# Changing a nanobody against an auto-transporter adhesin head GIN domain-containing protein

The target is an auto-transporter adhesin head GIN domain-containing protein from Bacteroidota.

Target sequence, possibly a single domain: MKKIILFLLITLNIGFIYGQTDGVSIIINNNKDIIETELNKTITFYIKGLSVSEIDRFKSGLKQIQGIKLHFLTLTNQQLNVANGKIEMTKTYDKKQLITFLGKYNIKEIVINGKPKTVKDFFYKKENGQLITK

Starting nanobody, numbered sequentially like the target: EVQLVESGGGLVQAGGSLRLSCAASGRTFDDYDFGWFRQAPGKERTFVARIRTRGSSTYYADSVKGRFTISRDNAKNTVYLQMNSLKPEDTAIYYCAADYKYSVPEEDYYWGQGTQVTVSS

Predicted complex (target, then binder):
């Protein structure tokens, strides 16, 4: 009886917690960390919320995205789960593959100068309140 | 800015429990991760526990895992550290620290003034 009640309470609490869980954030401290030329775009960023074990898988996955070059991804604060990285993207990088990959790692927002955007809002232009996905 | 005031420290016998509180005021509490750090006499300040903005992710120093629990009540703008099975080596000044969720690097915590915890044999 008590074990079943405790299990139900734990299960209910876990479900409630998962519905309001902290996500992973990509943080770009300011616009100067985004450098765009006629040939490519380079972004220097932090990731806050990936575990130590997830960093290596994330690094390996980034390297497999068409048109993406990972310059580095280094854990800067293990206790706070913060890593610093730099990617380079060609003009023809696979944007859909990148966005899908970010979603796999529960990355919900990209923050620039302290101002959060959804991943889609960061990568896609809006006109008249609707995203332009091309 | 956020301002932090710790309370709940005191003298306790080994094996006992204490609950520390950290009341936060100023900017929006919900935008901060919080941590507890401690400093024993003559030693450097060390990490104890951290909790993220929504409270679903917690982290602990190995020396306190299973004995200490960090929690937050966003409606009361308060962070807690429940300390059980206290040992004399837990004796320290305990500091609350606040870290804005979108800031990196994290070296510029907002710090409280600390509360003394003394664990006697």
């Amino acid at each position: 009886m008590k074990k079943i009640i405790l299990f139900l309470l734990i299960t209910l609490n876990i479900g409630f917690i998962y519905g309001q869980t902290d996500g992973v954030s990509i943080i770009i401290n300011n616009n100067k960390d985004i450098i765009e030329t006629e040939l490519n775009k380079t972004i220097t960023f932090y990731i806050k919320g990936l575990s130590v074990s997830e960093i290596d898988r994330f690094k390996s996955g980034l390297k497999q995205i068409q048109g993406i070059k990972l310059h580095f991804l280094t854990l800067t604060n293990q206790q706070l789960n913060v890593a610093n990285g730099k990617i380079e993207m060609t003009k023809t990088y696979d944007k859909k593959q990148l966005i899908t990959f970010l979603g796999k790692y529960n990355i919900k927002e990209i923050v620039i100068n302290g101002k959060p955007k959804t991943v889609k809002d960061f990568f896609y232009k809006k006109e008249n309140g609707q995203l332009i996905t091309k | 800015e956020v301002q932090l005031v710790e309370s709940g420290g005191g003298l306790v016998q080994a094996g006992g429990s204490l609950r520390l509180s950290c009341a936060a005021s100023g900017r929006t509490f919900d935008d901060y991760d919080f941590g507890w750090f401690r400093q024993a006499p003559g030693k450097e300040r060390t990490f104890v526990a951290r909790i993220r903005t929504r409270g679903s992710s917690t982290y602990y120093a190995d020396s306190v895992k299973g004995r200490f629990t960090i929690s937050r009540d966003n409606a009361k703008n308060t962070v807690y550290l429940q300390m059980n099975s206290l040992k004399p080596e837990d004796t320290a000044i305990y500091y609350c620290a606040a870290d804005y969720k979108y800031s990196v690097p994290e070296e510029d915590y907002y710090w409280g003034q600390g509360t003394q915890v003394t664990v006697s044999s």

All structures and binding outcomes here are computational predictions, and none comes from an experiment.

## 1. G55D/K101T/V104K

The nanobody changes G55D/K101T/V104K are predicted to diminish binding. They add a negative charge to CDR2 and move a positive charge along CDR3. Neither this design nor the starting one can be placed reliably on the target, so contacts cannot explain the difference. The starting sequence remains the current lead.

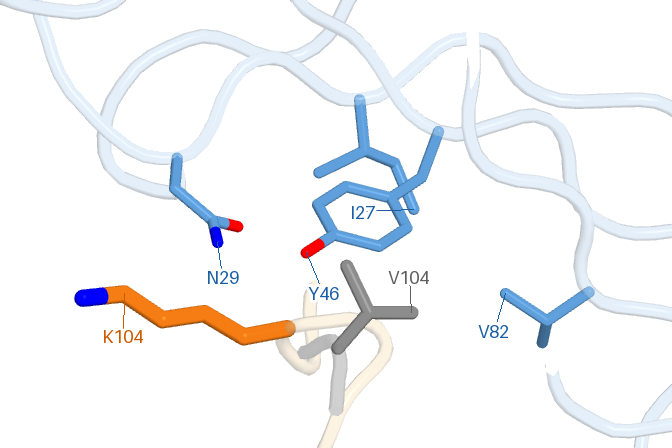
V104K is shown with target I27, N29, Y46 and V82, with the old side chain in gray, the new one in orange and target residues in blue. Here and below, any dashes link polar atoms that lie close in one sampled model; the discussion ignores those that don't recur across predictions.

## 2. Y109F

With Y109F in CDR3, predicted affinity increases. The nanobody now has a well-defined binding position, with F109 resting against L80 in a target helix. Removing the tyrosine hydroxyl leaves a nonpolar ring, which plausibly suits a leucine neighbor. This design becomes the current lead.

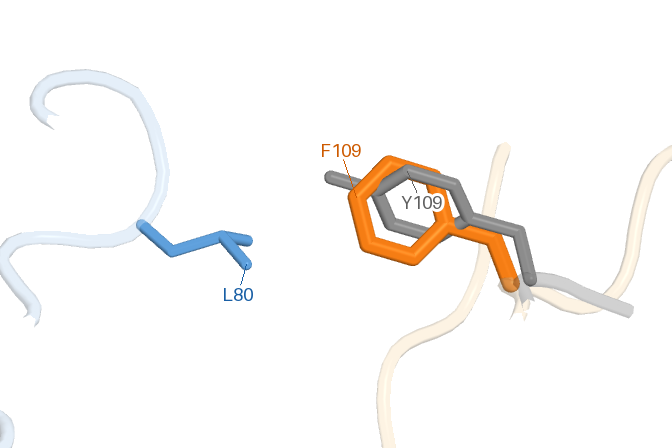
Y109F is shown with target L80.

## 3. D33E/V104P/E106G

The D33E/V104P/E106G design is predicted to bind much worse. In the current lead, D33 in CDR1 only grazes target K48. In CDR3, V104 lies against target N29 and Y46, and E106 hydrogen-bonds to that same tyrosine. The new design has no reliable placement. Disturbing two partners of target Y46 is a possible cause, although the three effects cannot be separated. The changes are dropped.

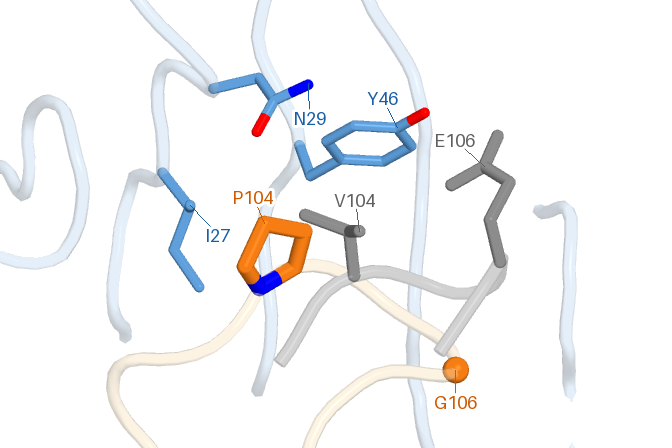
V104P/E106G is shown with target I27, N29 and Y46.

## 4. S103T/V104P

Predicted affinity decreases sharply with S103T/V104P in CDR3. Beforehand, S103 hydrogen-bonds to target K48 and V104 touches target N29 and Y46; afterward, the binding position is uncertain. V104P has now appeared in two large losses. Proline restricts the backbone and removes its amide hydrogen, which may distort this loop, but neither design tests it alone. The current lead stands.

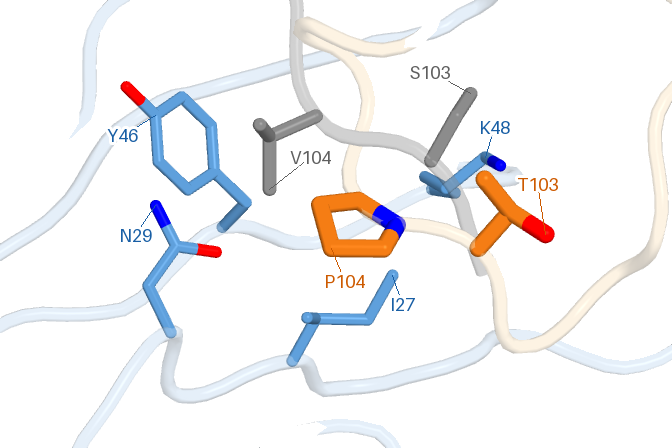
S103T/V104P is shown with target I27, N29, Y46 and K48.

## 5. S57A/S103E/E106I

S57A/S103E/E106I is predicted to diminish binding greatly. In the current lead, S57 in CDR2 makes a backbone hydrogen bond to target D22, while S103 and E106 hydrogen-bond to target K48 and Y46, respectively. No dependable complex emerges after the changes. Glutamate at 103 could in principle pair with the target lysine, but it may be too long for the site. None of the three is kept.

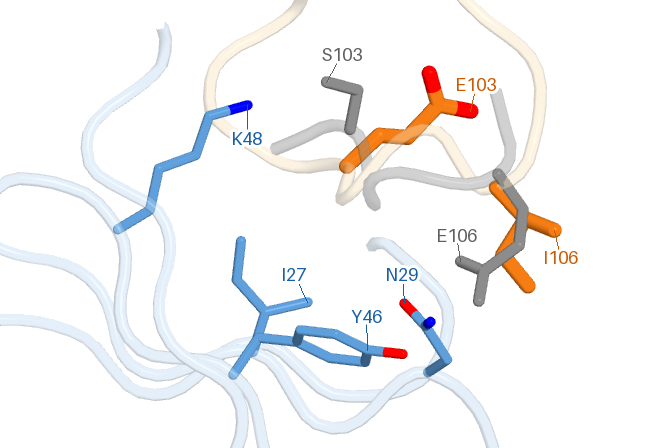
S103E/E106I is shown with target I27, N29, Y46 and K48.

## 6. R54L

R54L in CDR2 leaves predicted affinity essentially unchanged. Like arginine, leucine sits against target loop residues T21 and D22 and makes a backbone hydrogen bond to the latter. The positive charge therefore seems dispensable, perhaps because the backbone does the polar work. The current lead keeps R54.

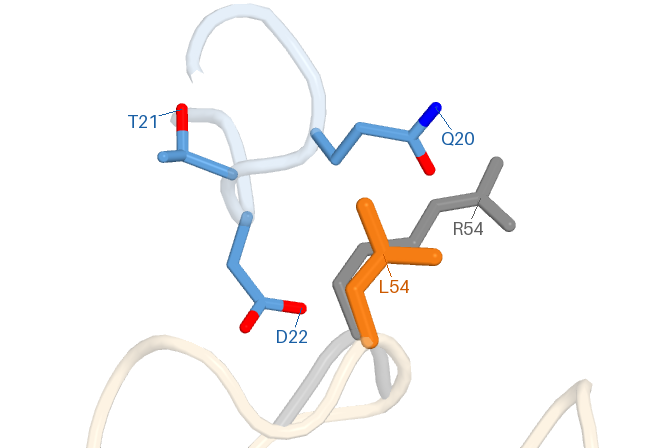
R54L is shown with target Q20, T21 and D22.

## 7. P105G/D108W

P105G/D108W in CDR3 is predicted to boost binding. P105 rests on target Y46 and V82, whereas G105 makes a backbone hydrogen bond to target N77. D108 has no lasting partner, but W108 reaches target L80.

The surrounding loop adjusts. Binder D99 now touches target L80, V104 trades target N29 for I27, S103 bonds to target K48 through its backbone instead, and E106 loses its bond to target Y46. Glycine may let the loop settle while tryptophan covers nonpolar surface. Both changes enter the current lead.

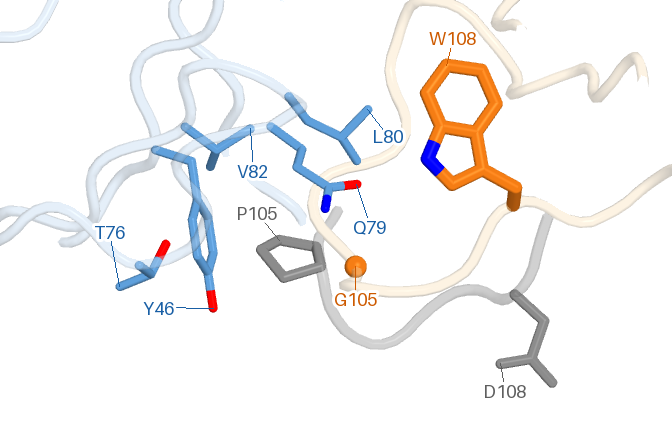
P105G/D108W is shown with target Y46, T76, Q79, L80 and V82.

## 8. S56N/Y102R/G105L

With S56N/Y102R/G105L, the nanobody is predicted to bind far worse. In the current lead, S56 hydrogen-bonds to target D22 through both side chain and backbone. Y102 bonds to target E109 and lies against target V111 and P116, and G105 bonds to target N77. The new design cannot be placed with confidence. Arginine may be a poor substitute for the aromatic ring, and the larger residues at 56 and 105 may disrupt close backbone contacts. All three are discarded.

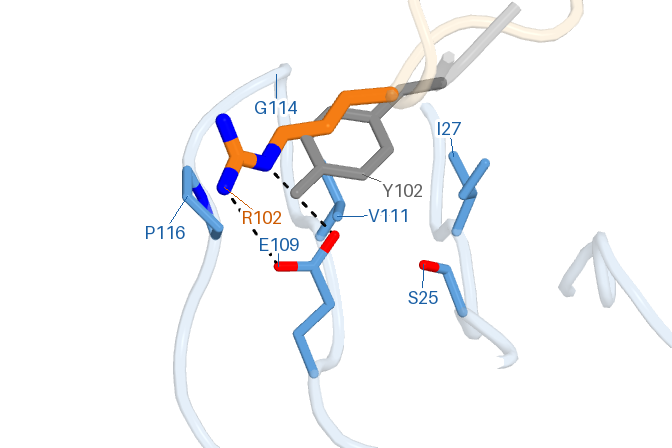
Y102R is shown with target residues including E109, V111 and P116.

## 9. D33E/T53P/E106I

Predicted affinity increases with D33E/T53P/E106I. One methylene longer than aspartate, E33 turns a marginal contact with target K48 into a salt bridge. P53 gives up the hydrogen bonds that threonine makes to target D22, and position 106 stays at the fringe, near target N77. Binder D99 loses its own salt bridge to target K48 and its contact with L80, while binder F47 leaves target Q79.

The new salt bridge may outweigh these losses, though no change is isolated. D33E also appears in design 3, so a losing combination does not rule out each of its members. This design becomes the current lead.

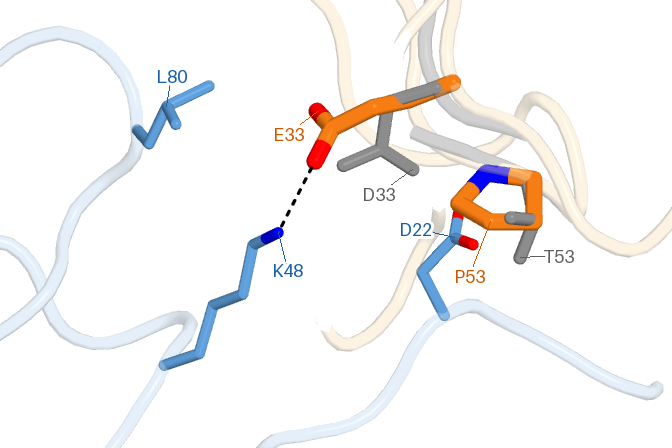
D33E/T53P is shown with target D22, K48 and L80.

## 10. V104A/W108Q

The V104A/W108Q design is predicted to bind worse. A104 still touches target I27 and Y46 and adds a backbone bond to target N29, but no longer reaches target V82. Q108 keeps neither the tryptophan's hydrogen bond to target Q79 nor its contact with L80. Binder S57 and K101 also lose backbone bonds, although D99 regains its salt bridge. Reduced nonpolar coverage is a likely explanation, and the current lead is retained.

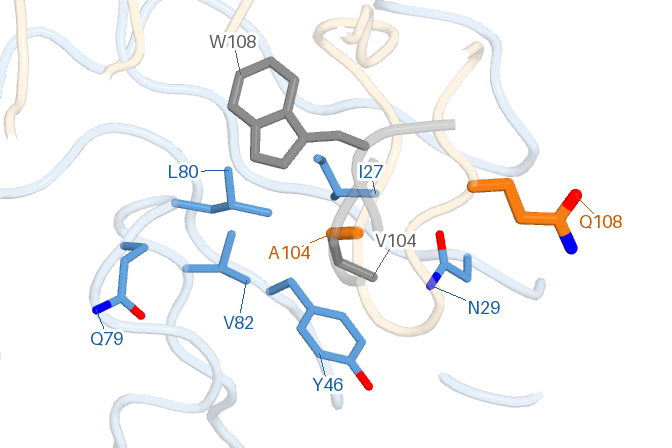
V104A/W108Q is shown with target I27, N29, Y46, Q79, L80 and V82.

## 11. R52Y/R54Q

R52Y/R54Q in CDR2 brings a large decrease in predicted affinity. Y52 keeps the contact with target D22, adds one with target G49 and hydrogen-bonds to the backbone of target L80. Q54 holds target T21 and D22 but loses Q20, and binder W108 loses its bond to target Q79. These mixed shifts do not readily explain so large a drop, though a rigid ring at 52 may crowd the interface. Neither change is kept.

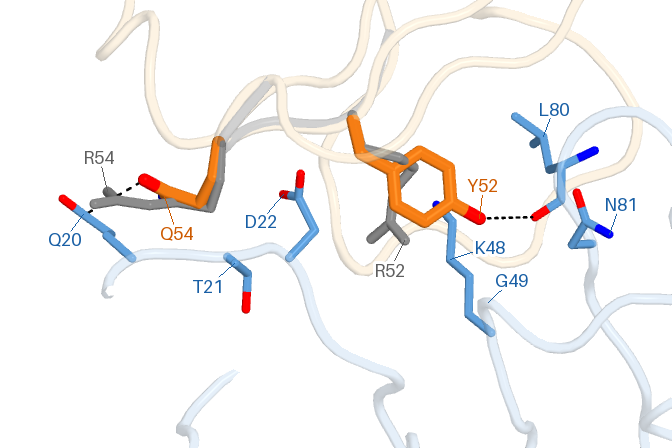
R52Y/R54Q is shown with target residues including Q20, D22, G49 and L80.

## 12. S57F/I106T

S57F/I106T is predicted to diminish binding substantially. F57 only brushes target D22, without the backbone bond that serine makes, while position 106 remains peripheral. Binder F37, F47 and R50 gain contacts with target Q79, but W108 loses its bond there. The bulky phenylalanine may push CDR2 away from the target loop. The current lead does not change.

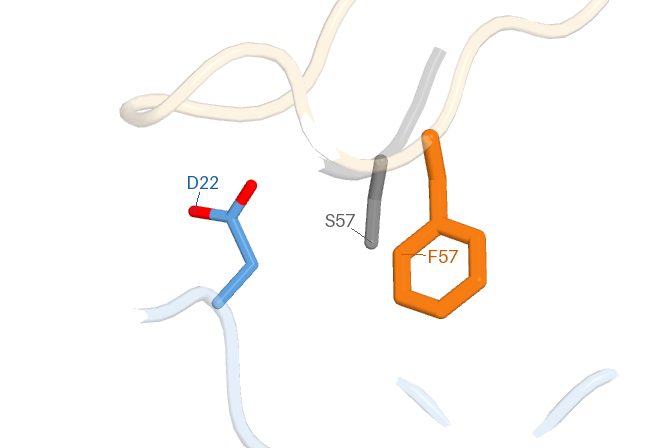
S57F is shown with target D22.

## 13. S103T/W108N

Predicted affinity decreases with S103T/W108N. T103 preserves the backbone bond to target K48, whereas N108 loses the tryptophan's hold on target Q79 and L80. Binder S57 also loses its backbone bond to target D22. Renewed contacts from D99 to target K48 and from F109 to target L80 apparently do not compensate. Together with design 10, this suggests that a smaller polar residue replaces W108 poorly. The pair is set aside.

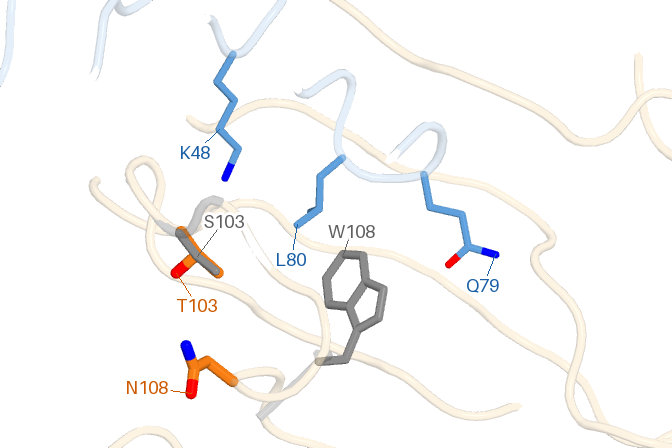
S103T/W108N is shown with target K48, Q79 and L80.

## 14. R52S/S56R

The R52S/S56R design is predicted to bind much worse. S52 adds a hydrogen bond to target D22, but R56 loses all of the serine's bonds to that residue and touches only target T21. Binder R54 slips off target Q20 and T21, and R50 loses a bond to target N81, although F47 and Y59 gain contacts with the target helix. Charge alone would favor arginine near aspartate, yet the close fit of a small hydroxyl at 56 probably matters more. The changes are not retained.

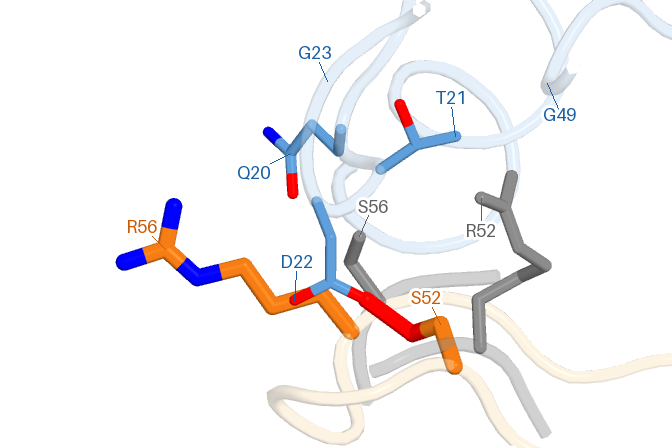
R52S/S56R is shown with target Q20, T21, D22, G23 and G49.

## 15. R52G/D99T/F109A

R52G/D99T/F109A is predicted to boost binding. G52 keeps little of the arginine's contact with target D22. T99 rests against target L80, which aspartate only skims, and its uncharged, methyl-bearing side chain should suit leucine better. Binder position 109 has no steady partner before or after, so the ring from design 2 seems no longer needed.

Framework residues F37 and F47 now meet target Q79, and binder Y59 bonds to target Q78, while R50 loses its bond to target N81. Removing bulk may let the nanobody settle against the helix. All three changes join the current lead.

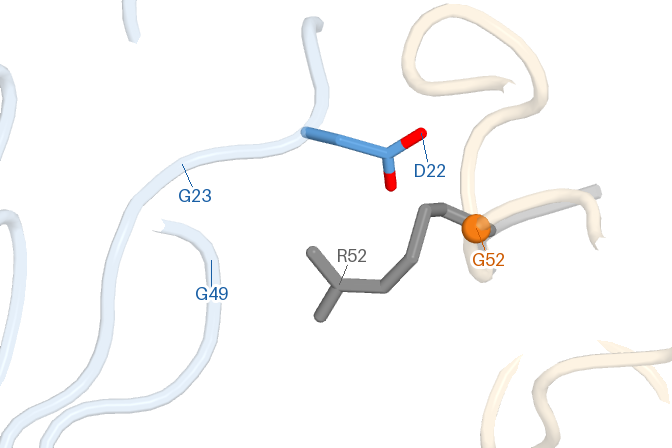
R52G is shown with target D22, G23 and G49.

## 16. S103L

With S103L, predicted affinity decreases. The backbone bond to target K48 survives, but binder G105 loses its bond to target N77 and F37 parts from target Q79. This single change suggests that a larger side chain can shift the interface even when its own contact persists. The current lead keeps S103.

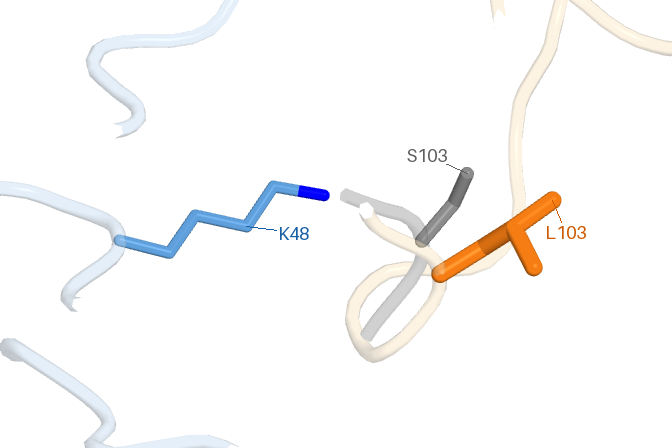
S103L is shown with target K48.

## The final design and what the target favors

Design 15 is the best overall and is predicted to bind far better than the start, with a confidently modelled interface. Its net changes are D33E/R52G/T53P/D99T/P105G/E106I/D108W/Y109A.

Final sequence: EVQLVESGGGLVQAGGSLRLSCAASGRTFDDYEFGWFRQAPGKERTFVARIGPRGSSTYYADSVKGRFTISRDNAKNTVYLQMNSLKPEDTAIYYCAATYKYSVGIEWAYWGQGTQVTVSS

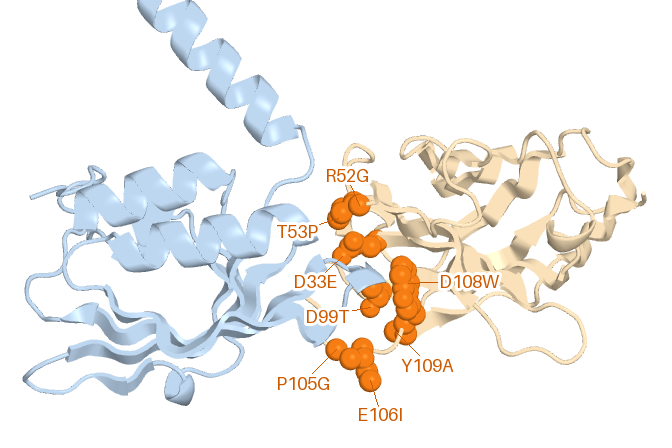
The final complex is shown with the target in pale blue, the nanobody in pale orange and side chains that differ from the start as orange spheres.

Around target D22, the predictions favor backbone hydrogen bonds from binder residues 54 to 57, with small serines at 56 and 57. Position 54 accepts arginine or leucine. Target K48 is best served by a glutamate at binder position 33 and by the backbones of Y100, K101 and S103.

On the target strands, the predictions favor binder V104 against I27, Y46 and V82, and the ring and hydroxyl of binder Y102 against V111 and E109. Glycine at 105 offers its backbone to target N77. The target helix from Q78 to L80 suits a largely aromatic surface of binder W108, F37, F47 and Y59, supported by T99 and R50.

The predictions disfavor leucine at binder position 103. With less certainty, since these changes come in combinations, they also disfavor proline or alanine at 104, larger residues at 56, 57 or 105, tyrosine at 52, arginine at 102 and amide side chains at 108.